The surface this antibody Fv covers on its target, a DsrE family protein, is built from several strands, with helices and loops around them. It offers hydrophobic side chains to pack against, interspersed with acidic and basic ones. Structures and outcomes alike are computed, so each verdict is a prediction, not an assay result.

The target sequence: MAAYLILISSAPDTKNFNRVFYTAGSLREDKNDVSLFFIQDGVRAAIDSDWPTKRELDKLINSGVKCYALDEDLRLRGFEKSILLSEIIPAGYNELVELMAAEGVSTLGAF

The starting Fv: VH: QVQLQESGPGLVKPSQTLSLTCTVSAYSVSSMSYWNWIRQHPGKGLEWIGYIFVGDVTRYNPSLKSRVTISRDTSKNQFSLKLSSVTAADTAVYYCARGGVFYGTFSWGQGTTLTVSS VL: DIQMTQSPSSLSASVGDRVTITCRASQNIYDYLAWYQQKPGKVPKPLIYSADNLESGVPSRFSGSGSGTDFTLTISSLQPEDVATYFCHQYLRTPQTFGAGTKLELK

Folding the sequences together gives this model.
């Protein structure tokens, strides 16, 4: 068992974003600990529930995949914390670095 | 290795508010961790009370939600539990614990006994 | 809420016996299950995380198995120091929940 942090910089419902579902799904099937960290345009996943493949993200979350969105990129795009989806946790650069540096964690991305 | 130590009054009268503090060592309370409170009634199992996480996100056991507040003080590297309107049913050993974002087990504090008595 | 049903509630066994303790979740918890050992007057000690991963420093006679709703803790050859109460713990969903415990004693 290993731990993975997947960085996602592409917007929801793009081809690169959607490839995350295969990668994260396969890692979870192998019983790995998986976290998703949305950066750049990927932070739109934290505020928008209307995109067609949101259901696939919900399946990952229901299987225990943790989701974070970079505070800086949310602020740069004018997104208020009050409109964030409850299942996605805003976190800063210090938290991102802490996750990437954690013992036994492999970072994949960016998608 | 993270070390946690609970502190509190030991004895509280019915209807008062219990206030417990967990002092964290060798780890920052601001880190990406779940800072939990758990209690164990005499001779019984464990009951999760709640946690505080990054951004002061909290989750509480619904059985206690209206009576529970968990907070943290980063300047003292502490997090705290307040449980209002206590009764004899709240007599227990109270633990603080760290849950990692990548691991499922807790790193437990030492436990502190709270007795609710007239 | 996810209820954890643990069995048996108590168990007596001899040194060298294979001991099996089970835990059933009321909903699919995938592999988000931990096992703890607790001796009287002591704090719970982590044994196993993610259903079957042994914590560092835990003797290899301890093992975990299962996924979904049915989980098992096994002690392959009971030792005197294994006398304790054992708890399972689901950490997939809040409120996090524990089994009621299995008290293991020597015959």
């Amino acid at each position: 068992m290993a731990a993975y942090l997947i960085l996602i910089s592409s917007a929801p419902d793009t081809k690169n974003f959607n490839r995350v579902f295969y990668t994260a799904g396969s890692l979870r099937e192998d019983k790995n600990d998986v976290s998703l960290f949305f950066i750049q345009d990927g932070v739109r996943a934290a505020i928008d529930s209307d995109w067609p493949t949101k259901r696939e993200l919900d399946k990952l979350i229901n299987s225990g995949v943790k989701c974070y969105a970079l505070d800086e990129d949310l602020r740069l795009r004018g997104f208020e914390k009050s409109i964030l989806l409850s299942e996605i946790i805003p976190a800063g650069y210090n938290e991102l670095v802490e996750l990437m540096a954690a013992e036994g964690v492999s970072t994949l991305g960016a998608f | 290795q993270v070390q946690l130590q609970e502190s509190g009054p030991g004895l509280v009268k019915p209807s008062q508010t219990l206030s417990l503090t967990c002092t964290v060592s060798a780890y920052s309370v601001s880190s990406m961790s779940y800072w939990n409170w758990i209690r164990q009634h005499p001779g019984k199992g464990l009951e999760w009370i709640g946690y505080i996480f990054v951004g002061d996100v909290t989750r509480y056991n619904p059985s206690l939600k209206s009576r529970v507040t968990i907070s943290r003080d980063t300047s003292k590297n502490q997090f705290s539990l307040k449980l209002s309107s206590v009764t004899a049913a709240d007599t227990a050993v109270y633990y603080c614990a760290r849950g990692g974002v990548f691991y499922g087990t807790f790193s437990w504090g030492q436990g502190t006994t709270l007795t609710v008595s007239s | 809420d996810i209820q954890m049903t643990q069995s048996p509630s108590s168990l007596s066994a001899s040194v060298g016996d294979r001991v099996t303790i089970t835990c059933r979740a009321s909903q699919n918890i995938y592999d988000y299950l931990a096992w703890y050992q607790q001796k009287p007057g002591k704090v719970p000690k982590p044994l196993i995380y993610s259903a079957d991963n042994l914590e560092s420093g835990v003797p290899s006679r301890f093992s975990g198995s299962g996924s979904g709703t049915d989980f098992t803790l096994t002690i392959s050859s009971l030792q005197p120091e294994d006398v304790a109460t054992y708890f399972c713990h689901q950490y997939l969903r809040t409120p996090q929940t524990f089994g009621a415990g299995t008290k293991l004693e020597l015959k």

Numbering runs sequentially along each chain, without an antibody scheme. Binder residues are marked heavy-chain or light-chain, and the rest are the target's.

Incorporating glutamine in place of heavy-chain Ser30 and alanine in place of heavy-chain Tyr34 is predicted to reduce affinity sharply. The original CDR-H1 residues only graze Glu95 and Lys66, respectively. Neither replacement holds a contact, and the Fv sits differently, so these positions may help set the pose.

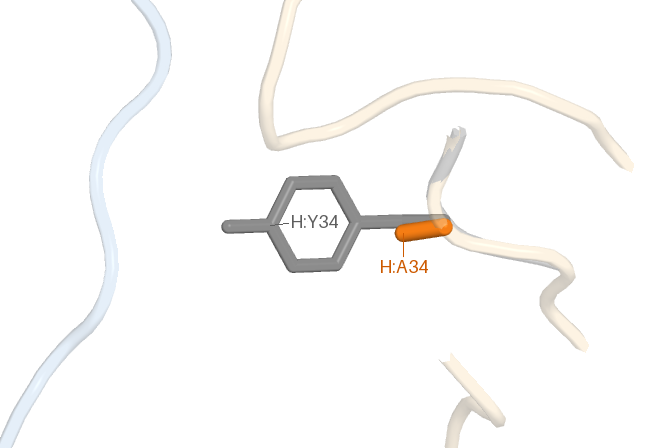
Alanine in place of heavy-chain Tyr34, with the old binder laid onto the new pose, the old side chain gray, the new orange, and no target residue (blue elsewhere) near enough to draw. Here and below, any dashes link polar atoms that lie close in one sampled model; only those that persist from model to model count as bonds in the text.

Here is the call for asparagine in place of light-chain Asp31 and phenylalanine in place of light-chain Tyr32: predicted binding is far down. In CDR-L1, the aspartate forms a salt bridge with Arg28, while the tyrosine hydrogen-bonds to Arg28 and the backbone of Ser63 and Gly64. These conservative-looking changes remove a charge and a hydroxyl together, which may be why no reliable pose emerges.

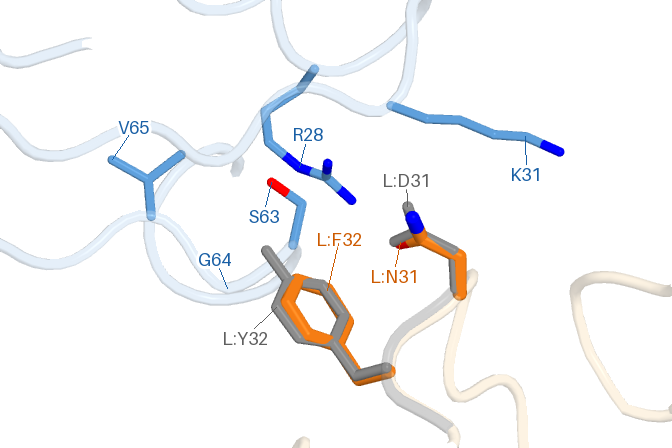
Asparagine and phenylalanine in place of light-chain Asp31 and Tyr32, overlaid on the earlier pose by Arg28, Lys31, Ser63 and Gly64.

The binder is altered by arginine in place of heavy-chain Val54 and tryptophan in place of heavy-chain Tyr103. Its modelled grip loosens. In CDR-H2, packing on Glu95 gives way to a hydrogen bond with the Pro90 backbone. In CDR-H3, the tryptophan meets Ala3 and heavy-chain Val101 meets Leu99, but light-chain Tyr32 loses its bond to Arg28. The gains apparently fail to cover the losses.

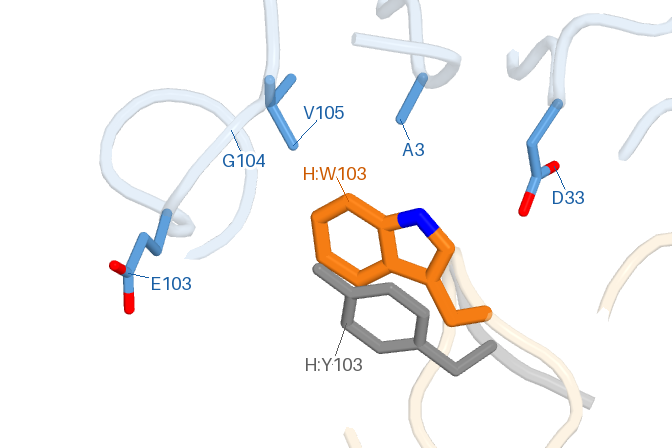
Tryptophan in place of heavy-chain Tyr103, with Ala3, Asp33 and Glu103.

Putting tyrosine in place of heavy-chain Phe53 and leucine in place of light-chain Asp31 is expected to cut affinity severely. The phenylalanine lies against Tyr68 and Ile89, where a hydroxyl might fit poorly, and leucine cannot keep the salt bridge to Arg28. The candidate has no dependable pose, and either change could be responsible.

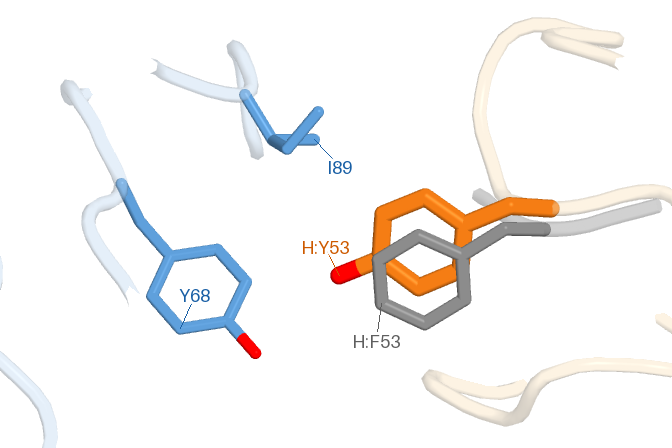
Tyrosine in place of heavy-chain Phe53, overlaid on the earlier pose by Tyr68 and Ile89.

For isoleucine in place of heavy-chain Phe102 and tryptophan in place of light-chain Tyr32, computed binding is far down. The CDR-H3 phenylalanine spans Ala3, Asp33, Leu99, Ala102 and Val105, a patch that a shorter, branched side chain probably covers less well. Tryptophan also adds bulk where the tyrosine makes its hydrogen bonds. The resulting complex is too uncertain to read.

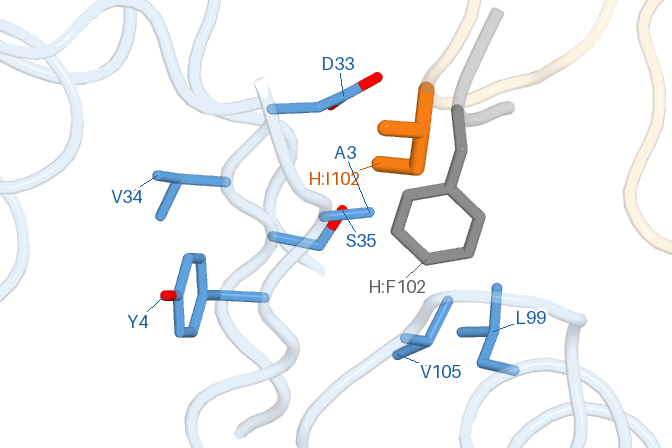
Isoleucine in place of heavy-chain Phe102, overlaid on the earlier pose by Ala3, Asp33, Leu99 and Val105.

The binder takes serine in place of heavy-chain Tyr34 and tyrosine in place of light-chain Arg93. Its predicted grip is greatly loosened. The CDR-L3 arginine donates a hydrogen bond to the Asn62 backbone, which tyrosine may not reproduce, and the ring near Lys66 is again removed. No convincing pose remains.

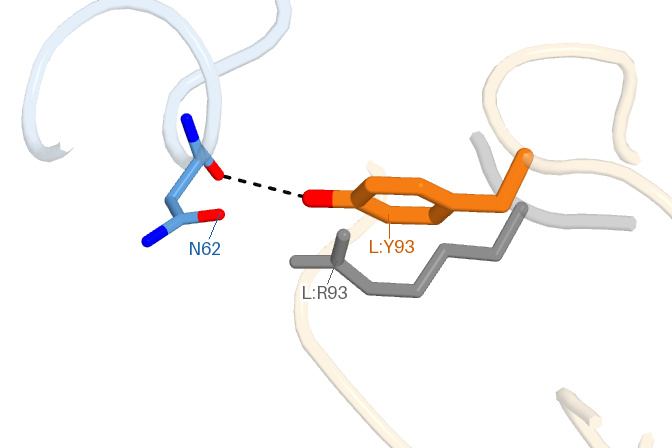
Tyrosine in place of light-chain Arg93, with Asn62.

Incorporating aspartate in place of heavy-chain Tyr27 and leucine in place of heavy-chain Tyr103 lowers predicted affinity steeply. The first tyrosine only brushes Glu98, and the second Asp33 and Glu103, so lost contacts hardly explain why the pose becomes uncertain. Repulsion between the new aspartate and Glu98 is one possibility.

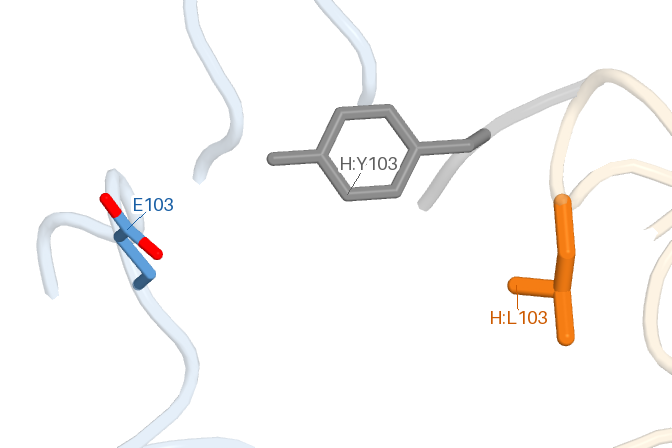
Leucine in place of heavy-chain Tyr103, overlaid on the earlier pose by Glu103.

Here is the call for isoleucine in place of heavy-chain Ser30 and arginine in place of heavy-chain Phe102: modelled binding is far down. The serine has little contact to lose, whereas arginine brings a charge to the phenylalanine's mostly nonpolar seat. That seems the likelier cost, even with Asp33 nearby, though there is no trustworthy pose to check.

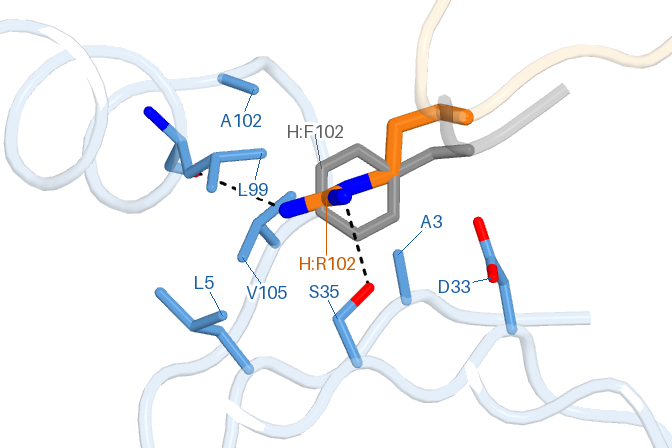
Arginine in place of heavy-chain Phe102, with Ala3, Asp33, Leu99 and Val105.

The binder is altered by tyrosine in place of heavy-chain Met32 and methionine in place of heavy-chain Phe102. Its computed grip weakens drastically. The original methionine fits among Tyr68, Glu95, Glu98 and Leu99, with its backbone bonded to Glu98. A rigid ring there and a flexible chain in CDR-H3 may spoil two broad contacts at once, and the Fv finds no clear placement.

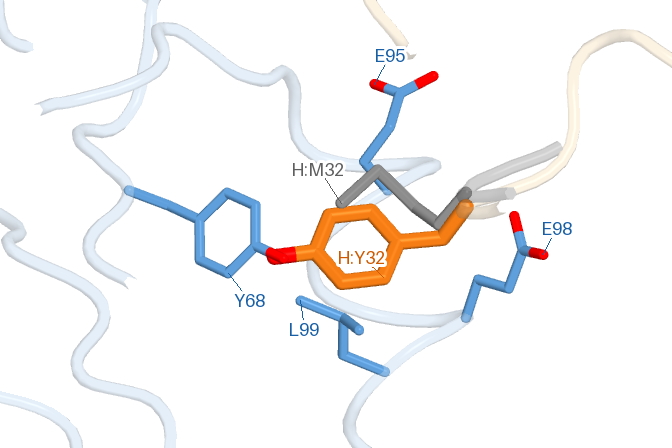
Tyrosine in place of heavy-chain Met32, overlaid on the earlier pose by Tyr68, Glu95, Glu98 and Leu99.

Introducing lysine in place of heavy-chain Ser30 and glutamate in place of heavy-chain Tyr34 is predicted to reduce affinity greatly. On paper the new charges complement Glu95 and Lys66, yet no reliable pose results. Every candidate lacking this tyrosine has fared badly, hinting at a structural role, although it never changes alone. The starting design remains the running best.

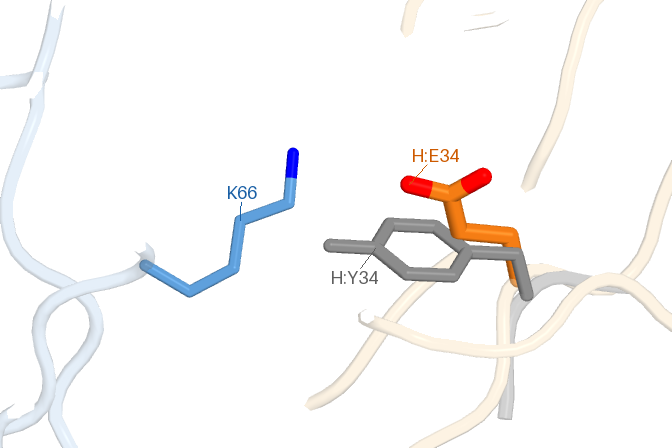
Glutamate in place of heavy-chain Tyr34, overlaid on the earlier pose by Lys66.

For leucine in place of heavy-chain Phe106 and lysine in place of light-chain Tyr32, predicted binding is up. The contacts do not readily explain this. Neither side chain at the CDR-H3 position steadily touches the target, and the lysine gives up the tyrosine's hydrogen bonds to sit near the like-charged Arg28. Heavy-chain Val101 gains packing on Leu99, but a losing candidate shows that too. Both changes enter the running best.

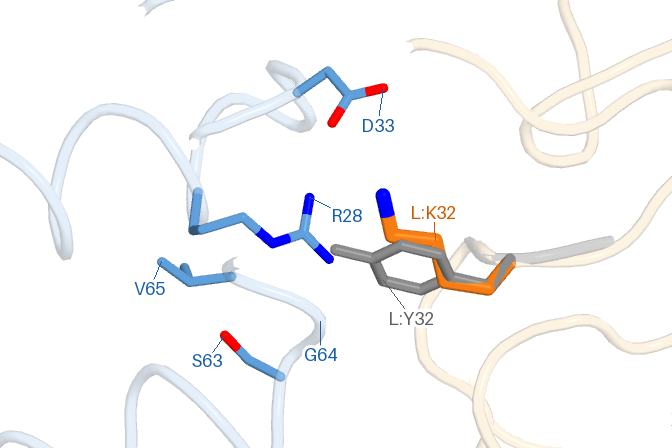
Lysine in place of light-chain Tyr32, with Arg28, Asp33, Ser63 and Gly64.

The binder takes serine in place of light-chain Tyr30 and glutamine in place of light-chain Arg93. Its modelled grip loosens. Where the tyrosine rests on Asn62 and Ser63, serine hydrogen-bonds to Arg28 and the Ser63 backbone, and light-chain Asp52 gains a salt bridge with Lys31. Glutamine, however, drops the bond to the Asn62 backbone. Letting go of Asn62 may outweigh the new polar contacts.

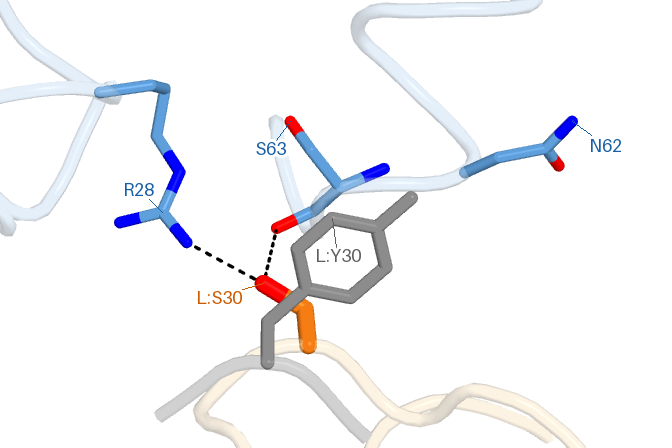
Serine in place of light-chain Tyr30, with Arg28, Asn62 and Ser63.

Incorporating glutamine in place of heavy-chain Phe53 and serine in place of heavy-chain Gly104 is predicted to boost affinity. Glutamine keeps Ile89 but releases Tyr68, and the serine, like the glycine, makes no lasting contact. The benefit may come from resettling nearby: heavy-chain Tyr34 now packs against Lys66, the backbone of heavy-chain Val101 bonds to that same lysine, and heavy-chain Phe102 trades Leu99 and Ala102 for Tyr4. Both changes are carried forward.

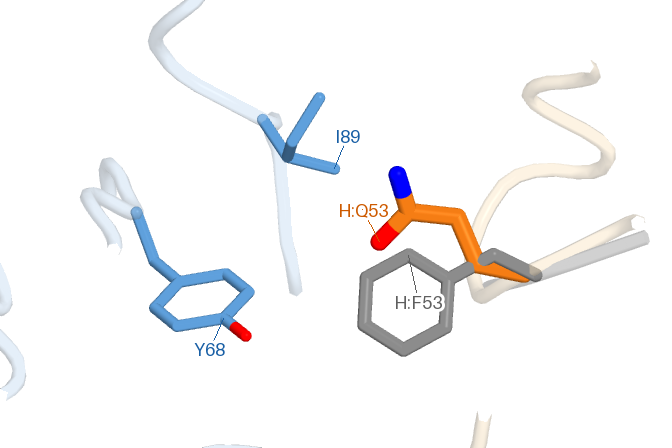
Glutamine in place of heavy-chain Phe53, with Tyr68 and Ile89.

Here is the call for arginine in place of both heavy-chain Tyr103 and light-chain Lys32: computed binding is about flat. In the running best, the tyrosine lies on Met1 and Ala3 and bonds through its backbone to Asp33, while the lysine now forms a salt bridge with Asp33. The arginines lose that packing but preserve both links to Asp33, which may matter more. Neither is kept.

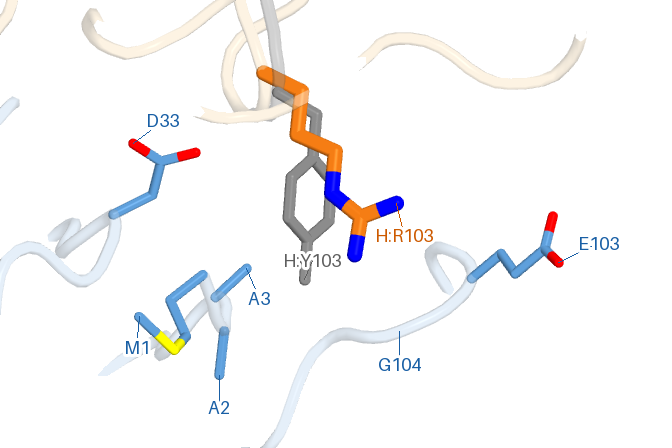
Arginine in place of heavy-chain Tyr103, with Met1, Ala3 and Asp33.

The binder is altered by histidine in place of heavy-chain Tyr103 and asparagine in place of light-chain Tyr30. Its predicted grip stays much as it was. Histidine gives up Ala3 but retains Met1 and the backbone bond to Asp33. Asparagine still touches Ser63 and adds a hydrogen bond to Arg28. The trade looks even, and the running best stands.

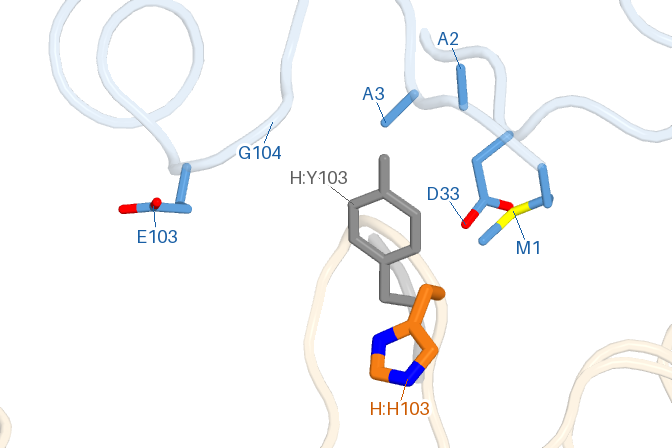
Histidine in place of heavy-chain Tyr103, with Met1, Ala3 and Asp33.

Putting alanine in place of both heavy-chain Gln53 and heavy-chain Phe102 is expected to reduce affinity sharply. The first alanine loses Ile89, and the second barely reaches the patch that the ring fills between Ala3, Tyr4, Asp33, Ser35 and Val105. The packing on Lys66 and the backbone bond to Asp33 also go. New heavy-chain contacts with Pro90, Ala91 and Glu98 evidently do not compensate.

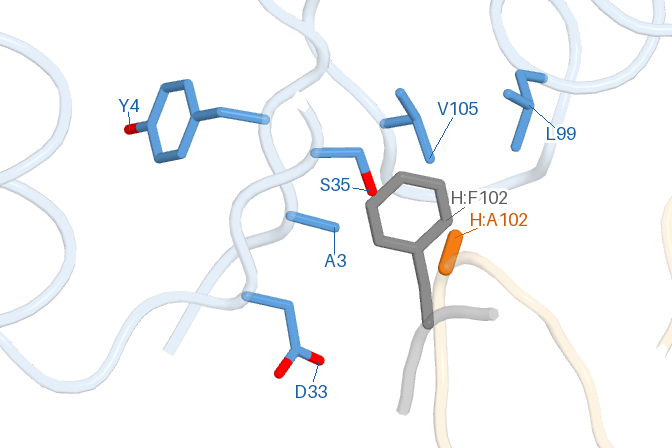
Alanine in place of heavy-chain Phe102, with Ala3, Tyr4, Asp33, Ser35 and Val105.

For glutamate in place of heavy-chain Gln53 and leucine in place of heavy-chain Val101, modelled binding is far down. The two still pack against Ile89 and Leu99, respectively, but Lys66 loses both its hydrogen bond and its contact with heavy-chain Tyr34. Heavy-chain Phe102 slips from Tyr4 back to Leu99. The larger leucine may displace CDR-H3, or the new charge may sit poorly against Ile89.

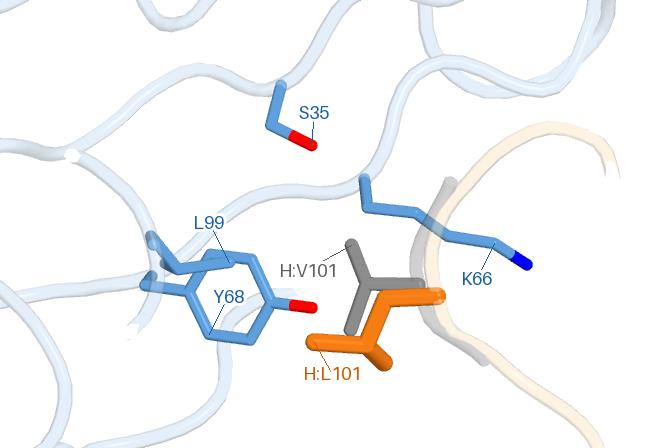
Leucine in place of heavy-chain Val101, with Ser35, Lys66, Tyr68 and Leu99.

The binder takes tyrosine in place of heavy-chain Ser30 and glutamate in place of light-chain Asp52. Its computed grip is essentially unchanged. Tyrosine only skims Glu95, as serine does. The longer CDR-L2 acid reaches Lys31, but a salt bridge may barely repay the cost of shedding water. Neither change is kept.

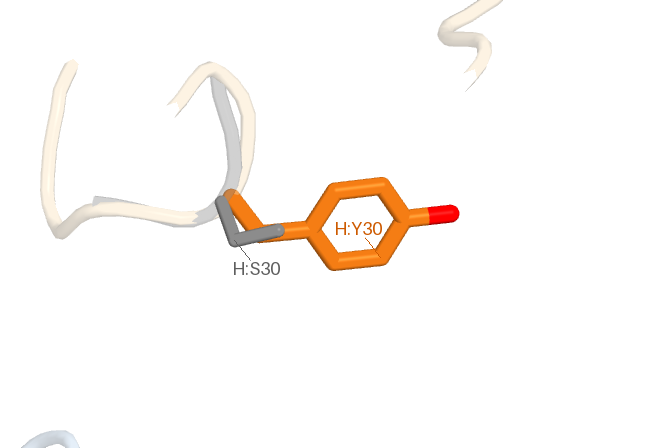
Tyrosine in place of heavy-chain Ser30, with no target residue near enough to draw.

The best design overall carries heavy-chain Gln53, Ser104 and Leu106 together with light-chain Lys32. It is predicted to bind better than the start, with a confidently modelled interface.

Its sequence: VH: QVQLQESGPGLVKPSQTLSLTCTVSAYSVSSMSYWNWIRQHPGKGLEWIGYIQVGDVTRYNPSLKSRVTISRDTSKNQFSLKLSSVTAADTAVYYCARGGVFYSTLSWGQGTTLTVSS VL: DIQMTQSPSSLSASVGDRVTITCRASQNIYDKLAWYQQKPGKVPKPLIYSADNLESGVPSRFSGSGSGTDFTLTISSLQPEDVATYFCHQYLRTPQTFGAGTKLELK

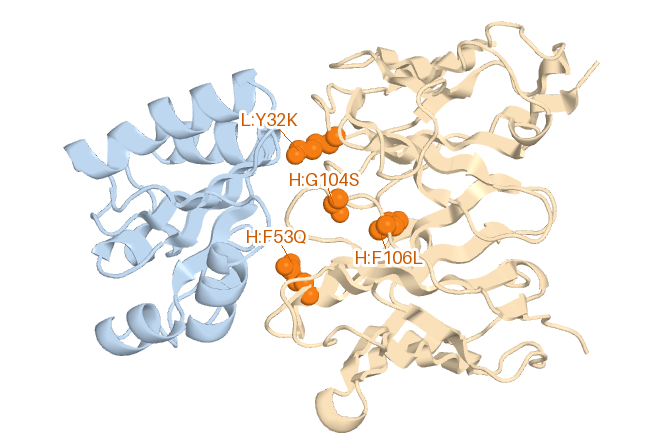
The whole final complex, with the target pale blue, the binder pale orange and the side chains that differ from the start as orange spheres.

The predictions favor an interface carried mainly by the heavy chain. That means an aromatic ring at heavy-chain 102 over Ala3, Tyr4 and Val105, and a flexible methionine at heavy-chain 32 among Tyr68, Glu95, Glu98 and Leu99. Heavy-chain Tyr34 and the compact heavy-chain Val101 hold Lys66, while neutral heavy-chain Gln53 rests on Ile89. Around these, they favor an acid at light-chain 31 for Arg28, lysine or arginine at light-chain 32 for Asp33, and light-chain Arg93 for the Asn62 backbone. In the best design, heavy-chain 103 bonds to Asp33 through its backbone and accepts tyrosine, histidine or arginine.

They argue against shrinking or charging heavy-chain Phe102, stripping the ring from heavy-chain Tyr34, neutralizing light-chain Asp31 or disturbing the contacts with Lys66. Extra polar contacts with Arg28 or Lys31 bring no evident predicted gain. Because every candidate pairs two changes, these preferences are inferences, and the successful changes are best carried over in their pairs.